Designing a minibinder for a DUF3606 domain-containing protein

The binder covers a mostly helical surface on a DUF3606 domain-containing protein from Pseudomonadota. Small alanines lie there among long arginine, lysine and glutamine side chains, beside a loop carrying a proline and acidic residues.

Target sequence: MSKLKTEEREDLSKSKFALPEERKYPVEDKAHARNAKARAAQQEKAGNLSPADKKKVEAKADKVLDRS

Starting binder, 91 residues: GILNLKDPDIRDGLKFLLNIVSDASRRYPDSRIDTAKRILERVMKRGSISVSEARILASLLREIRSKYLPGDEIFKVLIEALEDLIKEAEQ

The predicted pose of the binder on its target:
Amino acid sequence: MSKLKTEEREDLSKSKFALPEERKYPVEDKAHARNAKARAAQQEKAGNLSPADKKKVEAKADKVLDRS
Amino acid sequence: GILNLKDPDIRDGLKFLLNIVSDASRRYPDSRIDTAKRILERVMKRGSISVSEARILASLLREIRSKYLPGDEIFKVLIEALEDLIKEAEQ
């Protein structure tokens, strides 16, 4: 509960983050989605992001990149 | 137009590009790398990048990647992000 309030939940409920509970990796448009993929790859390589979370970021970013 | 660097996630992408280019400048003597580094440093300090600066930067980064880092997929994706920003600004 210390991490999330009602007002913050409204901000976090937007689908703009690939990891919404952490408020990380915005994917709100194609430029953001590409940046999120690059940053997730960097963070996994540095040991700061699990391979599973990297794949989650990639999947959500790819949904944005595949919109036409 | 002007690409706004107030968005911290967009700014992080350009900082990532600066880190890649700075690493390349230590390994490869090439004026294109030096120029790209100088543009990135200037726009990060200024907090904005013009469309014409962004076009020059994207062109340099593609040449640098092609010659020195052709397998670097992270670099490729970051260049594409910059190019998407340019397209949005030109509408």

At the start, the binder's fourth helix runs along the target from Lys30 to Ala41. Its first helix and the preceding loop reach the target's Pro26, Ala31, His32, Ala38 and Gln42. All structures and outcomes here are computed predictions, untested by experiment. Each round edits the incumbent, the best design so far, and is judged against it.

Problem: Round 1 changes Ile74 to Trp in the binder's fourth helix. How does the design fare?

Solution: The edit is computed to be unfavorable. Ile74 rests against the target's Ala38 and Ala41, whereas the variant cannot be placed reliably on the target. The indole may be too bulky for this spot. Ile74 stays.

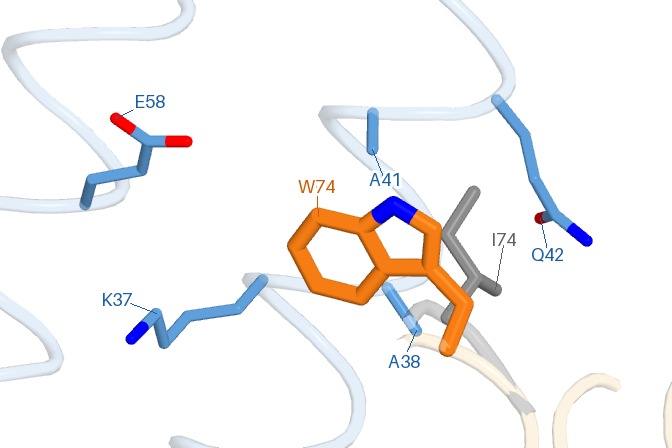
Binder Ile74 to Trp, with the old side chain gray, the new one orange, and target residues including Ala38 and Ala41 blue. Throughout, dashed lines are the polar contacts of just the one model drawn; the discussion ignores those that don't recur across predictions.

Problem: What happens in round 2, when Asp7 to His alters a binder loop?

Solution: This is computed to be unfavorable, and Asp7 remains. The aspartate touches and hydrogen-bonds to the target's His32, despite lying near the like-charged Glu28. Histidine gives no dependable arrangement of the complex, perhaps because it replaces that hydrogen bond poorly.

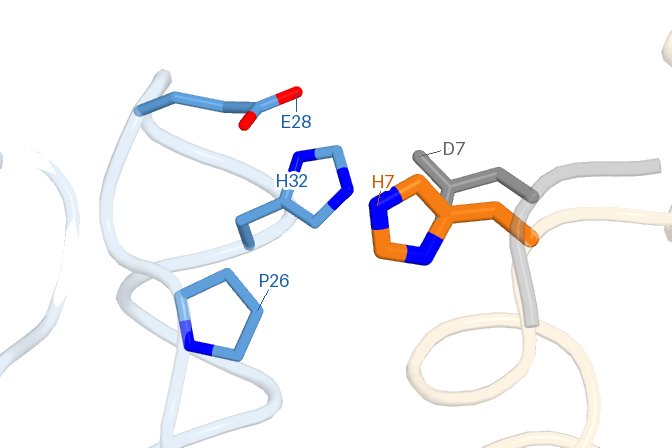
Asp7 to His, with target Pro26, Glu28 and His32.

Problem: Round 3 combines Leu78 to Val and Ala81 to Gly in the fourth helix. What follows?

Solution: The pair is computed to be unfavorable and is dropped. Leu78 meets the target's Ala38, and Ala81 its Arg34. With both shortened, the binder's placement is uncertain. Lost packing or a less stable helix could be responsible, and neither edit can be singled out.

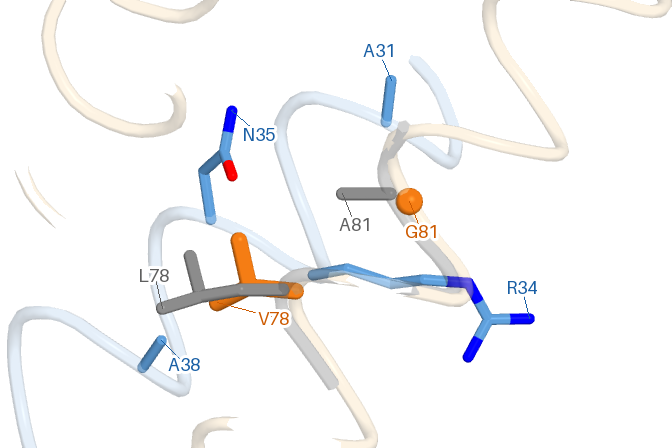
Leu78 to Val and Ala81 to Gly, overlaid on the incumbent's pose, with target Arg34 and Ala38.

Problem: How does Ile74 to Glu fare in round 4?

Solution: Glutamate is computed to be unfavorable, so the incumbent stands. No trustworthy bound structure emerges. A charge probably suits the methyl groups of target Ala38 and Ala41 less well than isoleucine does.

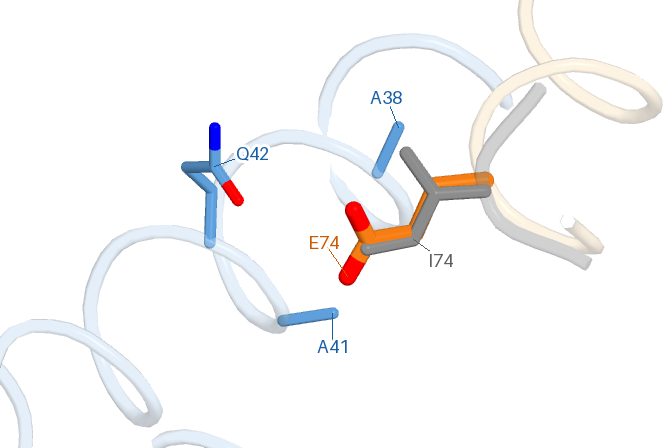
Ile74 to Glu, with target Ala38, Ala41 and Gln42.

Problem: Round 5 tries Asp7 to Lys. What is the result?

Solution: The edit is computed to be unfavorable, and Asp7 is kept. Lysine could in principle attract the target's Glu28, but the docking becomes uncertain. Together with round 2, this suggests that aspartate's hydrogen bond to target His32 outweighs the nearby repulsion.

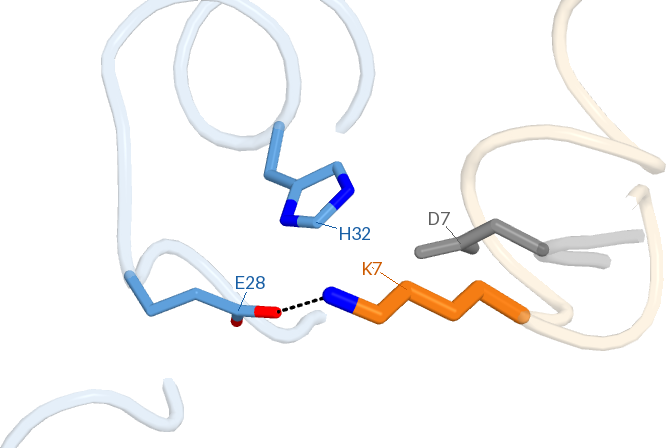
Asp7 to Lys, with target Glu28 and His32.

Problem: What does Ile74 to Thr do in round 6?

Solution: It is computed to be neutral, and the incumbent keeps isoleucine. Threonine still touches the target's Ala38 but no longer reaches Ala41. A compact, uncharged, branched side chain seems sufficient here, which would explain why tryptophan and glutamate fare worse.

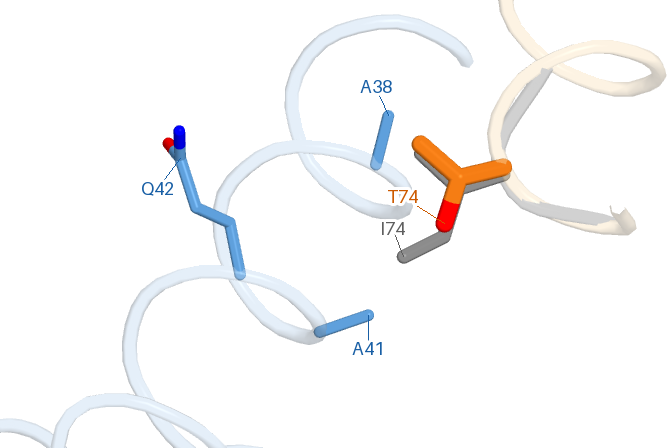
Ile74 to Thr, with target Ala38, Ala41 and Gln42.

Problem: Round 7 changes Glu80 to Gln in the fourth helix. How does it compare?

Solution: The computed effect is neutral, so Glu80 stays. Glutamate lies against the target's Arg34 and forms a salt bridge with it. Glutamine keeps the packing and offers a hydrogen bond, apparently an adequate substitute.

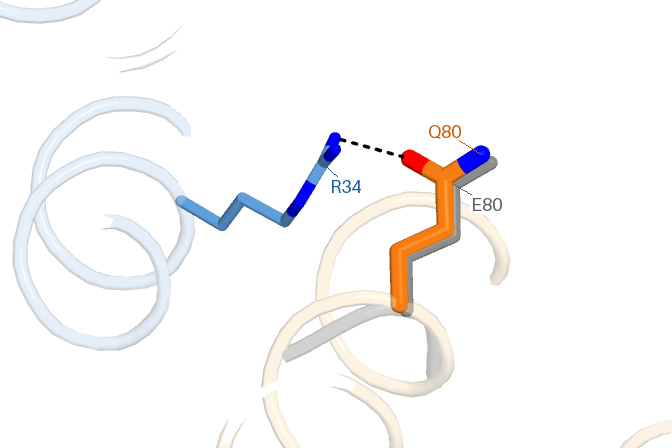
Glu80 to Gln, with target Arg34.

Problem: What comes of Ala81 to Glu in round 8?

Solution: The change is computed to be unfavorable and is discarded. Alanine sits against the target's Arg34, and although glutamate would complement that charge, the variant has no well-defined placement. There may be too little room for a long, charged side chain.

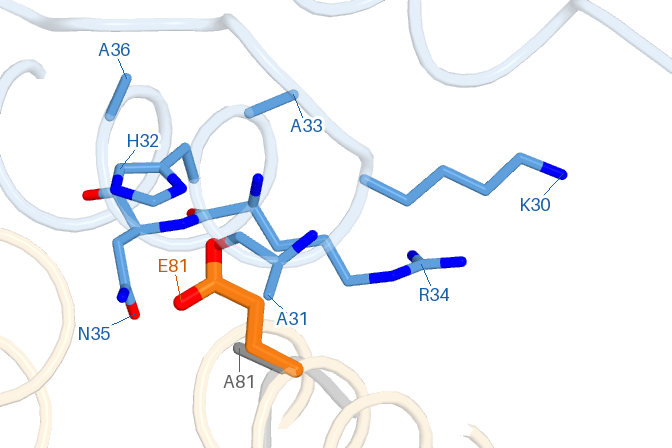
Ala81 to Glu, overlaid on the incumbent's pose, with target Lys30 through Ala36.

Problem: Round 9 tries Ala81 to Trp. What happens?

Solution: Tryptophan is also computed to be unfavorable, leaving the incumbent unchanged. Alanine's contact with target Arg34 gives way to an unreliable complex. Since chemically different large residues both do poorly, crowding is a plausible cause.

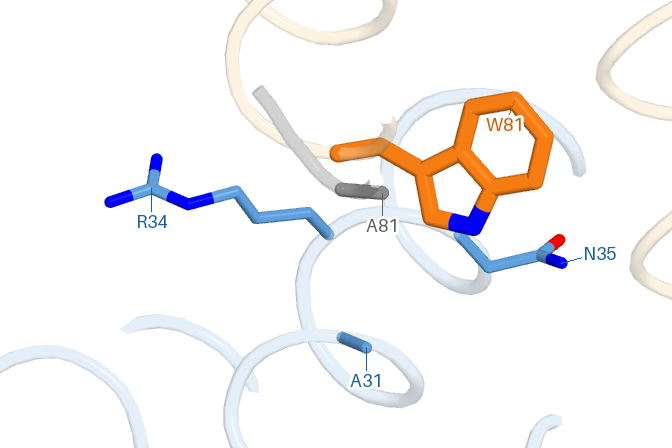
Ala81 to Trp, with target Ala31, Arg34 and Asn35.

Problem: Round 10 pairs Phe16 to Tyr in the first helix with Asp84 to Pro in the fourth. What is the effect?

Solution: Together they are computed to be unfavorable, and neither is kept. Phe16 touches the target's Ala38 and Gln42, while Asp84 touches its Lys30 and Ala31 and forms a salt bridge with Arg34. The variant's contacts cannot be assigned with confidence. Proline may disrupt the helix, but the tyrosine could contribute too.

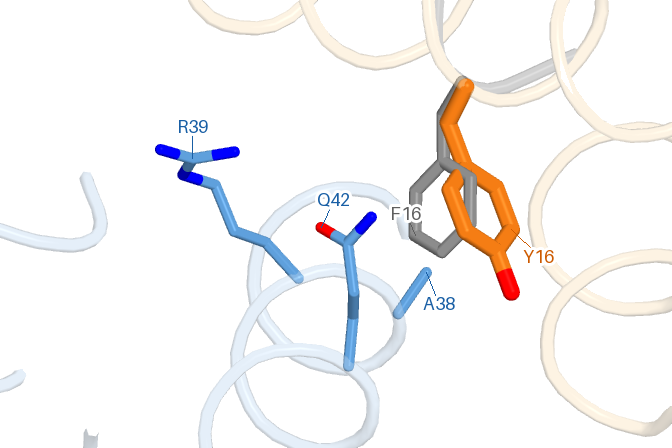
Phe16 to Tyr, overlaid on the incumbent's pose, with target Ala38, Arg39 and Gln42.

Problem: How do Asp9 to Glu and Ile10 to Val, both in the first helix, fare in round 11?

Solution: The combination is computed to be unfavorable and is set aside. Asp9 leans on the target's Pro26, and Ile10 on its Ala31 and His32. Lengthening one and shortening the other may spoil that fit, as no clear docking remains.

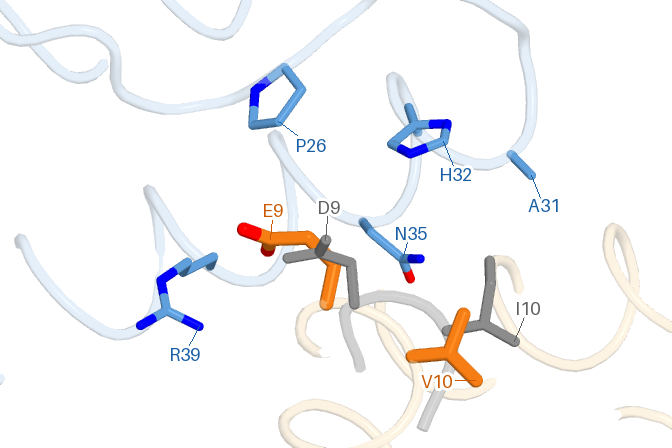
Asp9 to Glu and Ile10 to Val, with target Pro26, Ala31 and His32.

Problem: Round 12 combines Asp9 to Ala with Ile10 to Val. What results?

Solution: This pair is likewise computed to be unfavorable, and the incumbent holds. The binder again lacks a reliable position. The shared valine may cover target Ala31 and His32 less well than isoleucine, but it is never tested alone, and both variants also lose Asp9.

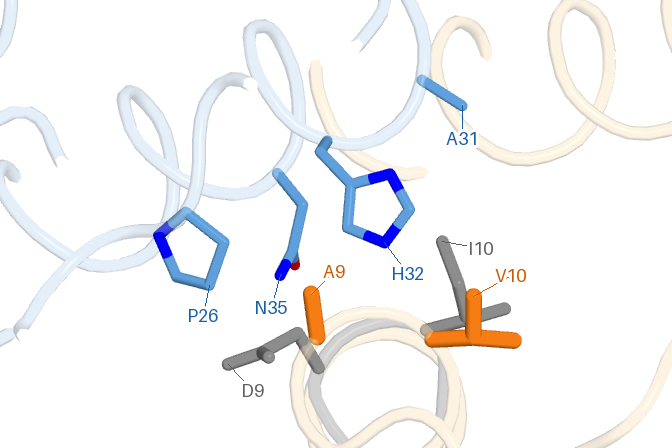
Asp9 to Ala and Ile10 to Val, with target Pro26, Ala31 and His32.

Problem: Round 13 changes Val77 to Tyr in the fourth helix. How does the design respond?

Solution: The edit is computed to be favorable, and the variant becomes the incumbent. Valine touches the target's Arg34, whereas tyrosine lies against Lys37 and Ala38. Its ring plausibly suits the lysine's hydrocarbon stem and the alanine's methyl group. Elsewhere, the backbone of binder Asp9 gains a hydrogen bond to target Asn35, and binder Ile74 reaches target Gln42.

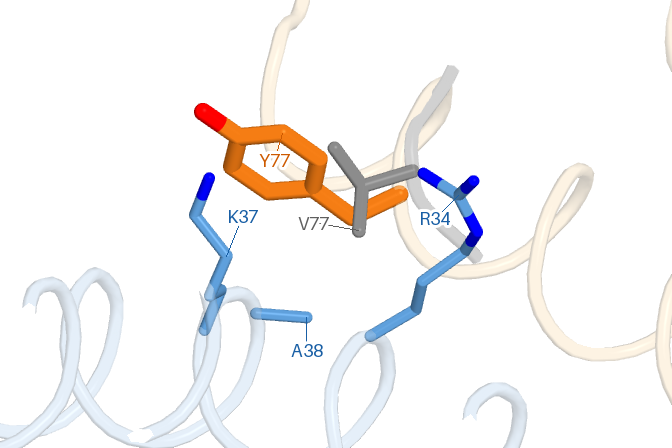
Val77 to Tyr, with target Arg34, Lys37 and Ala38.

Problem: What does Glu88 to Arg, late in the fourth helix, do in round 14?

Solution: It is computed to be neutral and is not carried forward. Glutamate sits near the like-charged target Asp29, while arginine forms a salt bridge with it, and binder Ile10 gains contact with target Ala31. These contacts do not explain the lack of improvement, though salt bridges exposed to water often contribute little.

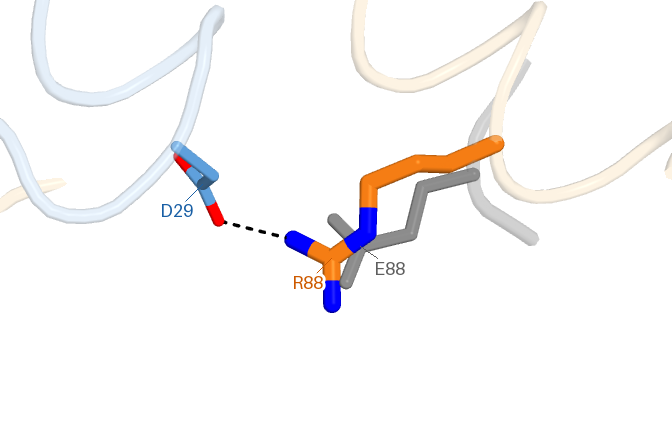
Glu88 to Arg, with target Asp29.

Problem: Round 15 tries Leu78 to Asn. What is the outcome?

Solution: Asparagine is computed to be strongly unfavorable, so Leu78 stays. Leucine covers the target's Ala38, and after the edit the binder cannot be positioned convincingly. A shorter, polar amide probably undermines an important nonpolar contact, and may also weaken the helix.

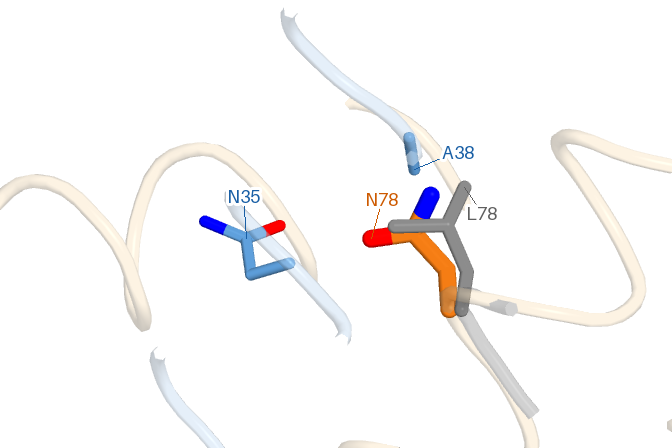
Leu78 to Asn, with target Asn35 and Ala38.

Problem: Round 16 changes Asp12 to Trp in the first helix. What follows?

Solution: This edit is computed to be strongly favorable and joins Tyr77 in the incumbent. Aspartate only grazes the target's Arg39, while tryptophan spreads across Asn35, Ala38, Arg39 and Gln42. The broad indole likely fills underused space, lying against the alanine and the stems of its polar neighbors.

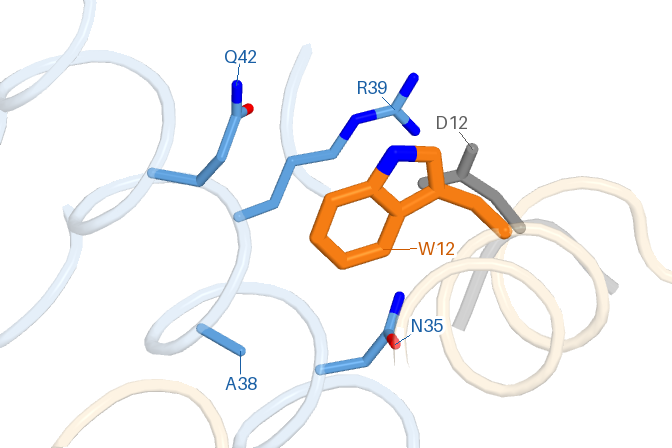
Asp12 to Trp, with target Asn35, Ala38, Arg39 and Gln42.

Problem: How does Glu80 to Asp compare in round 17?

Solution: The swap is computed to be neutral, and Glu80 remains. The shorter acid preserves both the packing and the salt bridge with target Arg34. Binder Ile74 gains contact with target Ala38, while binder Ala81 loses contact with Arg34. As in round 7, the arginine seems to accept different polar partners.

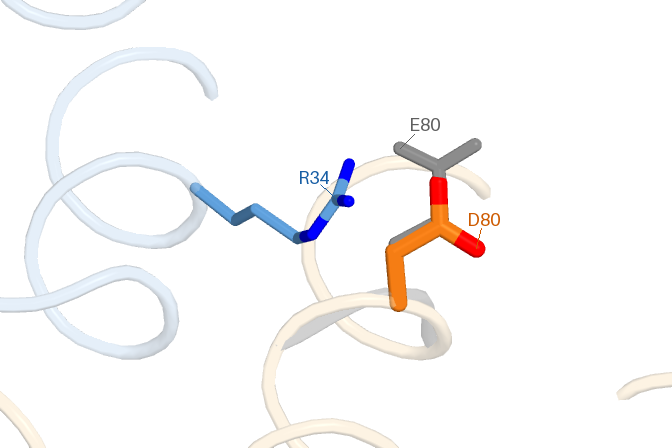
Glu80 to Asp, with target Arg34.

Problem: Round 18 combines Ala81 to Thr and Asp84 to Ala. What happens?

Solution: The pair is computed to be favorable, and both enter the incumbent. Where Ala81 touches the target's Arg34, Thr81 rests against Asn35 and hydrogen-bonds to its backbone. Ala84 retains contact with target Ala31 but gives up Lys30 and the Arg34 salt bridge. Binder Ile10 also reaches target Asn35, and binder Glu73 meets target Ala41. Threonine may be small enough to fit where glutamate and tryptophan do not, although neither edit can take the credit alone.

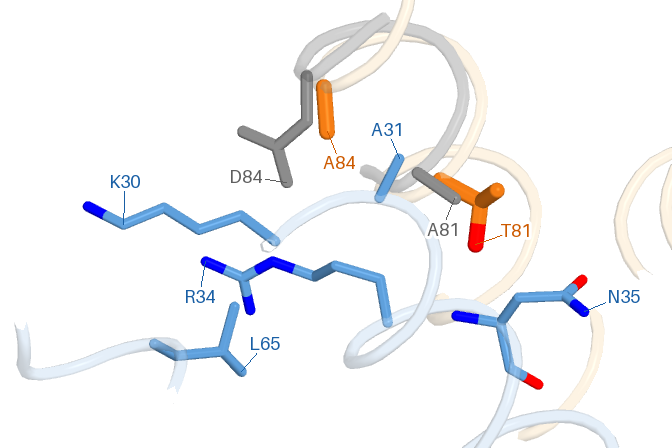
Ala81 to Thr and Asp84 to Ala, with target Lys30, Ala31, Arg34 and Asn35.

Problem: What does Trp12 to Gln do in round 19?

Solution: It is computed to be unfavorable, so Trp12 stays. In the incumbent, tryptophan covers the target's Ala38, Arg39 and Gln42. Glutamine reaches only Arg39, and binder Asp9 loses its salt bridge to that arginine. This supports the inference that the ring's breadth matters.

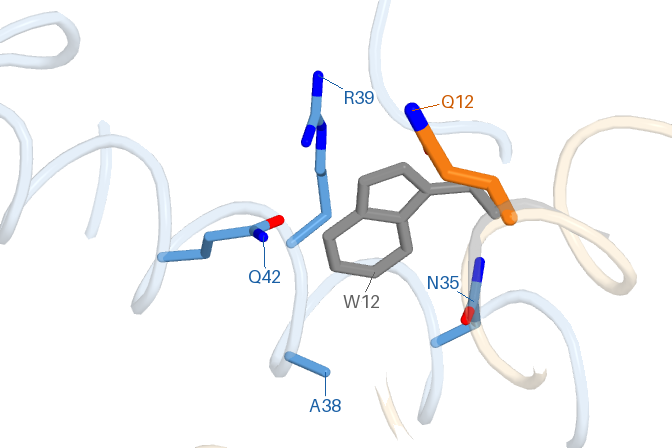
Trp12 to Gln, with target Asn35, Ala38, Arg39 and Gln42.

The best design comes from round 18 and carries Asp12 to Trp, Val77 to Tyr, Ala81 to Thr and Asp84 to Ala. It is computed to be far more favorable than the start, with a confidently predicted interface.

Final binder: GILNLKDPDIRWGLKFLLNIVSDASRRYPDSRIDTAKRILERVMKRGSISVSEARILASLLREIRSKYLPGDEIFKYLIETLEALIKEAEQ

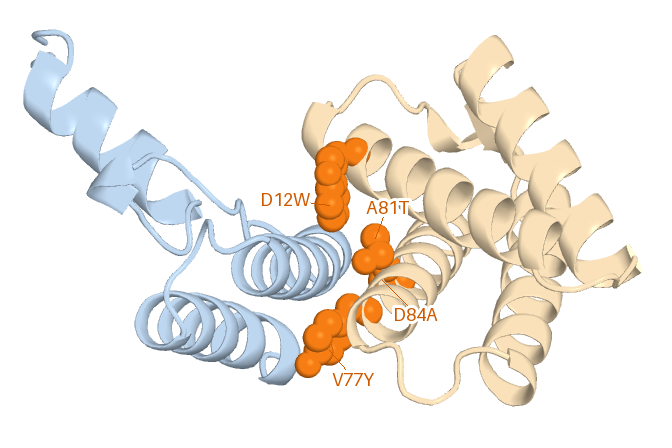
The whole final complex, with the target pale blue, the binder pale orange, and side chains that differ from the start as orange spheres.

The predictions favor a binder that surrounds the target's Ala38 with aromatic and nonpolar side chains: tryptophan at binder position 12, tyrosine at 77 and leucine at 78. Nearby, position 74 suits a compact, uncharged residue such as isoleucine or threonine. Threonine at 81, bonded to the backbone of target Asn35, is favored together with alanine at 84. Position 80 accepts glutamate, aspartate or glutamine as a partner for target Arg34. The predictions also favor keeping Asp7 for its hydrogen bond to target His32, and keeping the binder's Asp9 and Ile10 as a pair.

They disfavor tryptophan or glutamate at 74 and 81, asparagine at 78, smaller polar residues at 12, and histidine or lysine at 7. Glycine and proline in the fourth helix are suspect, though each appears only alongside another edit. Matching the charges of the target's acidic loop brings no predicted gain, and the clearest gains come from laying rings across its helical face.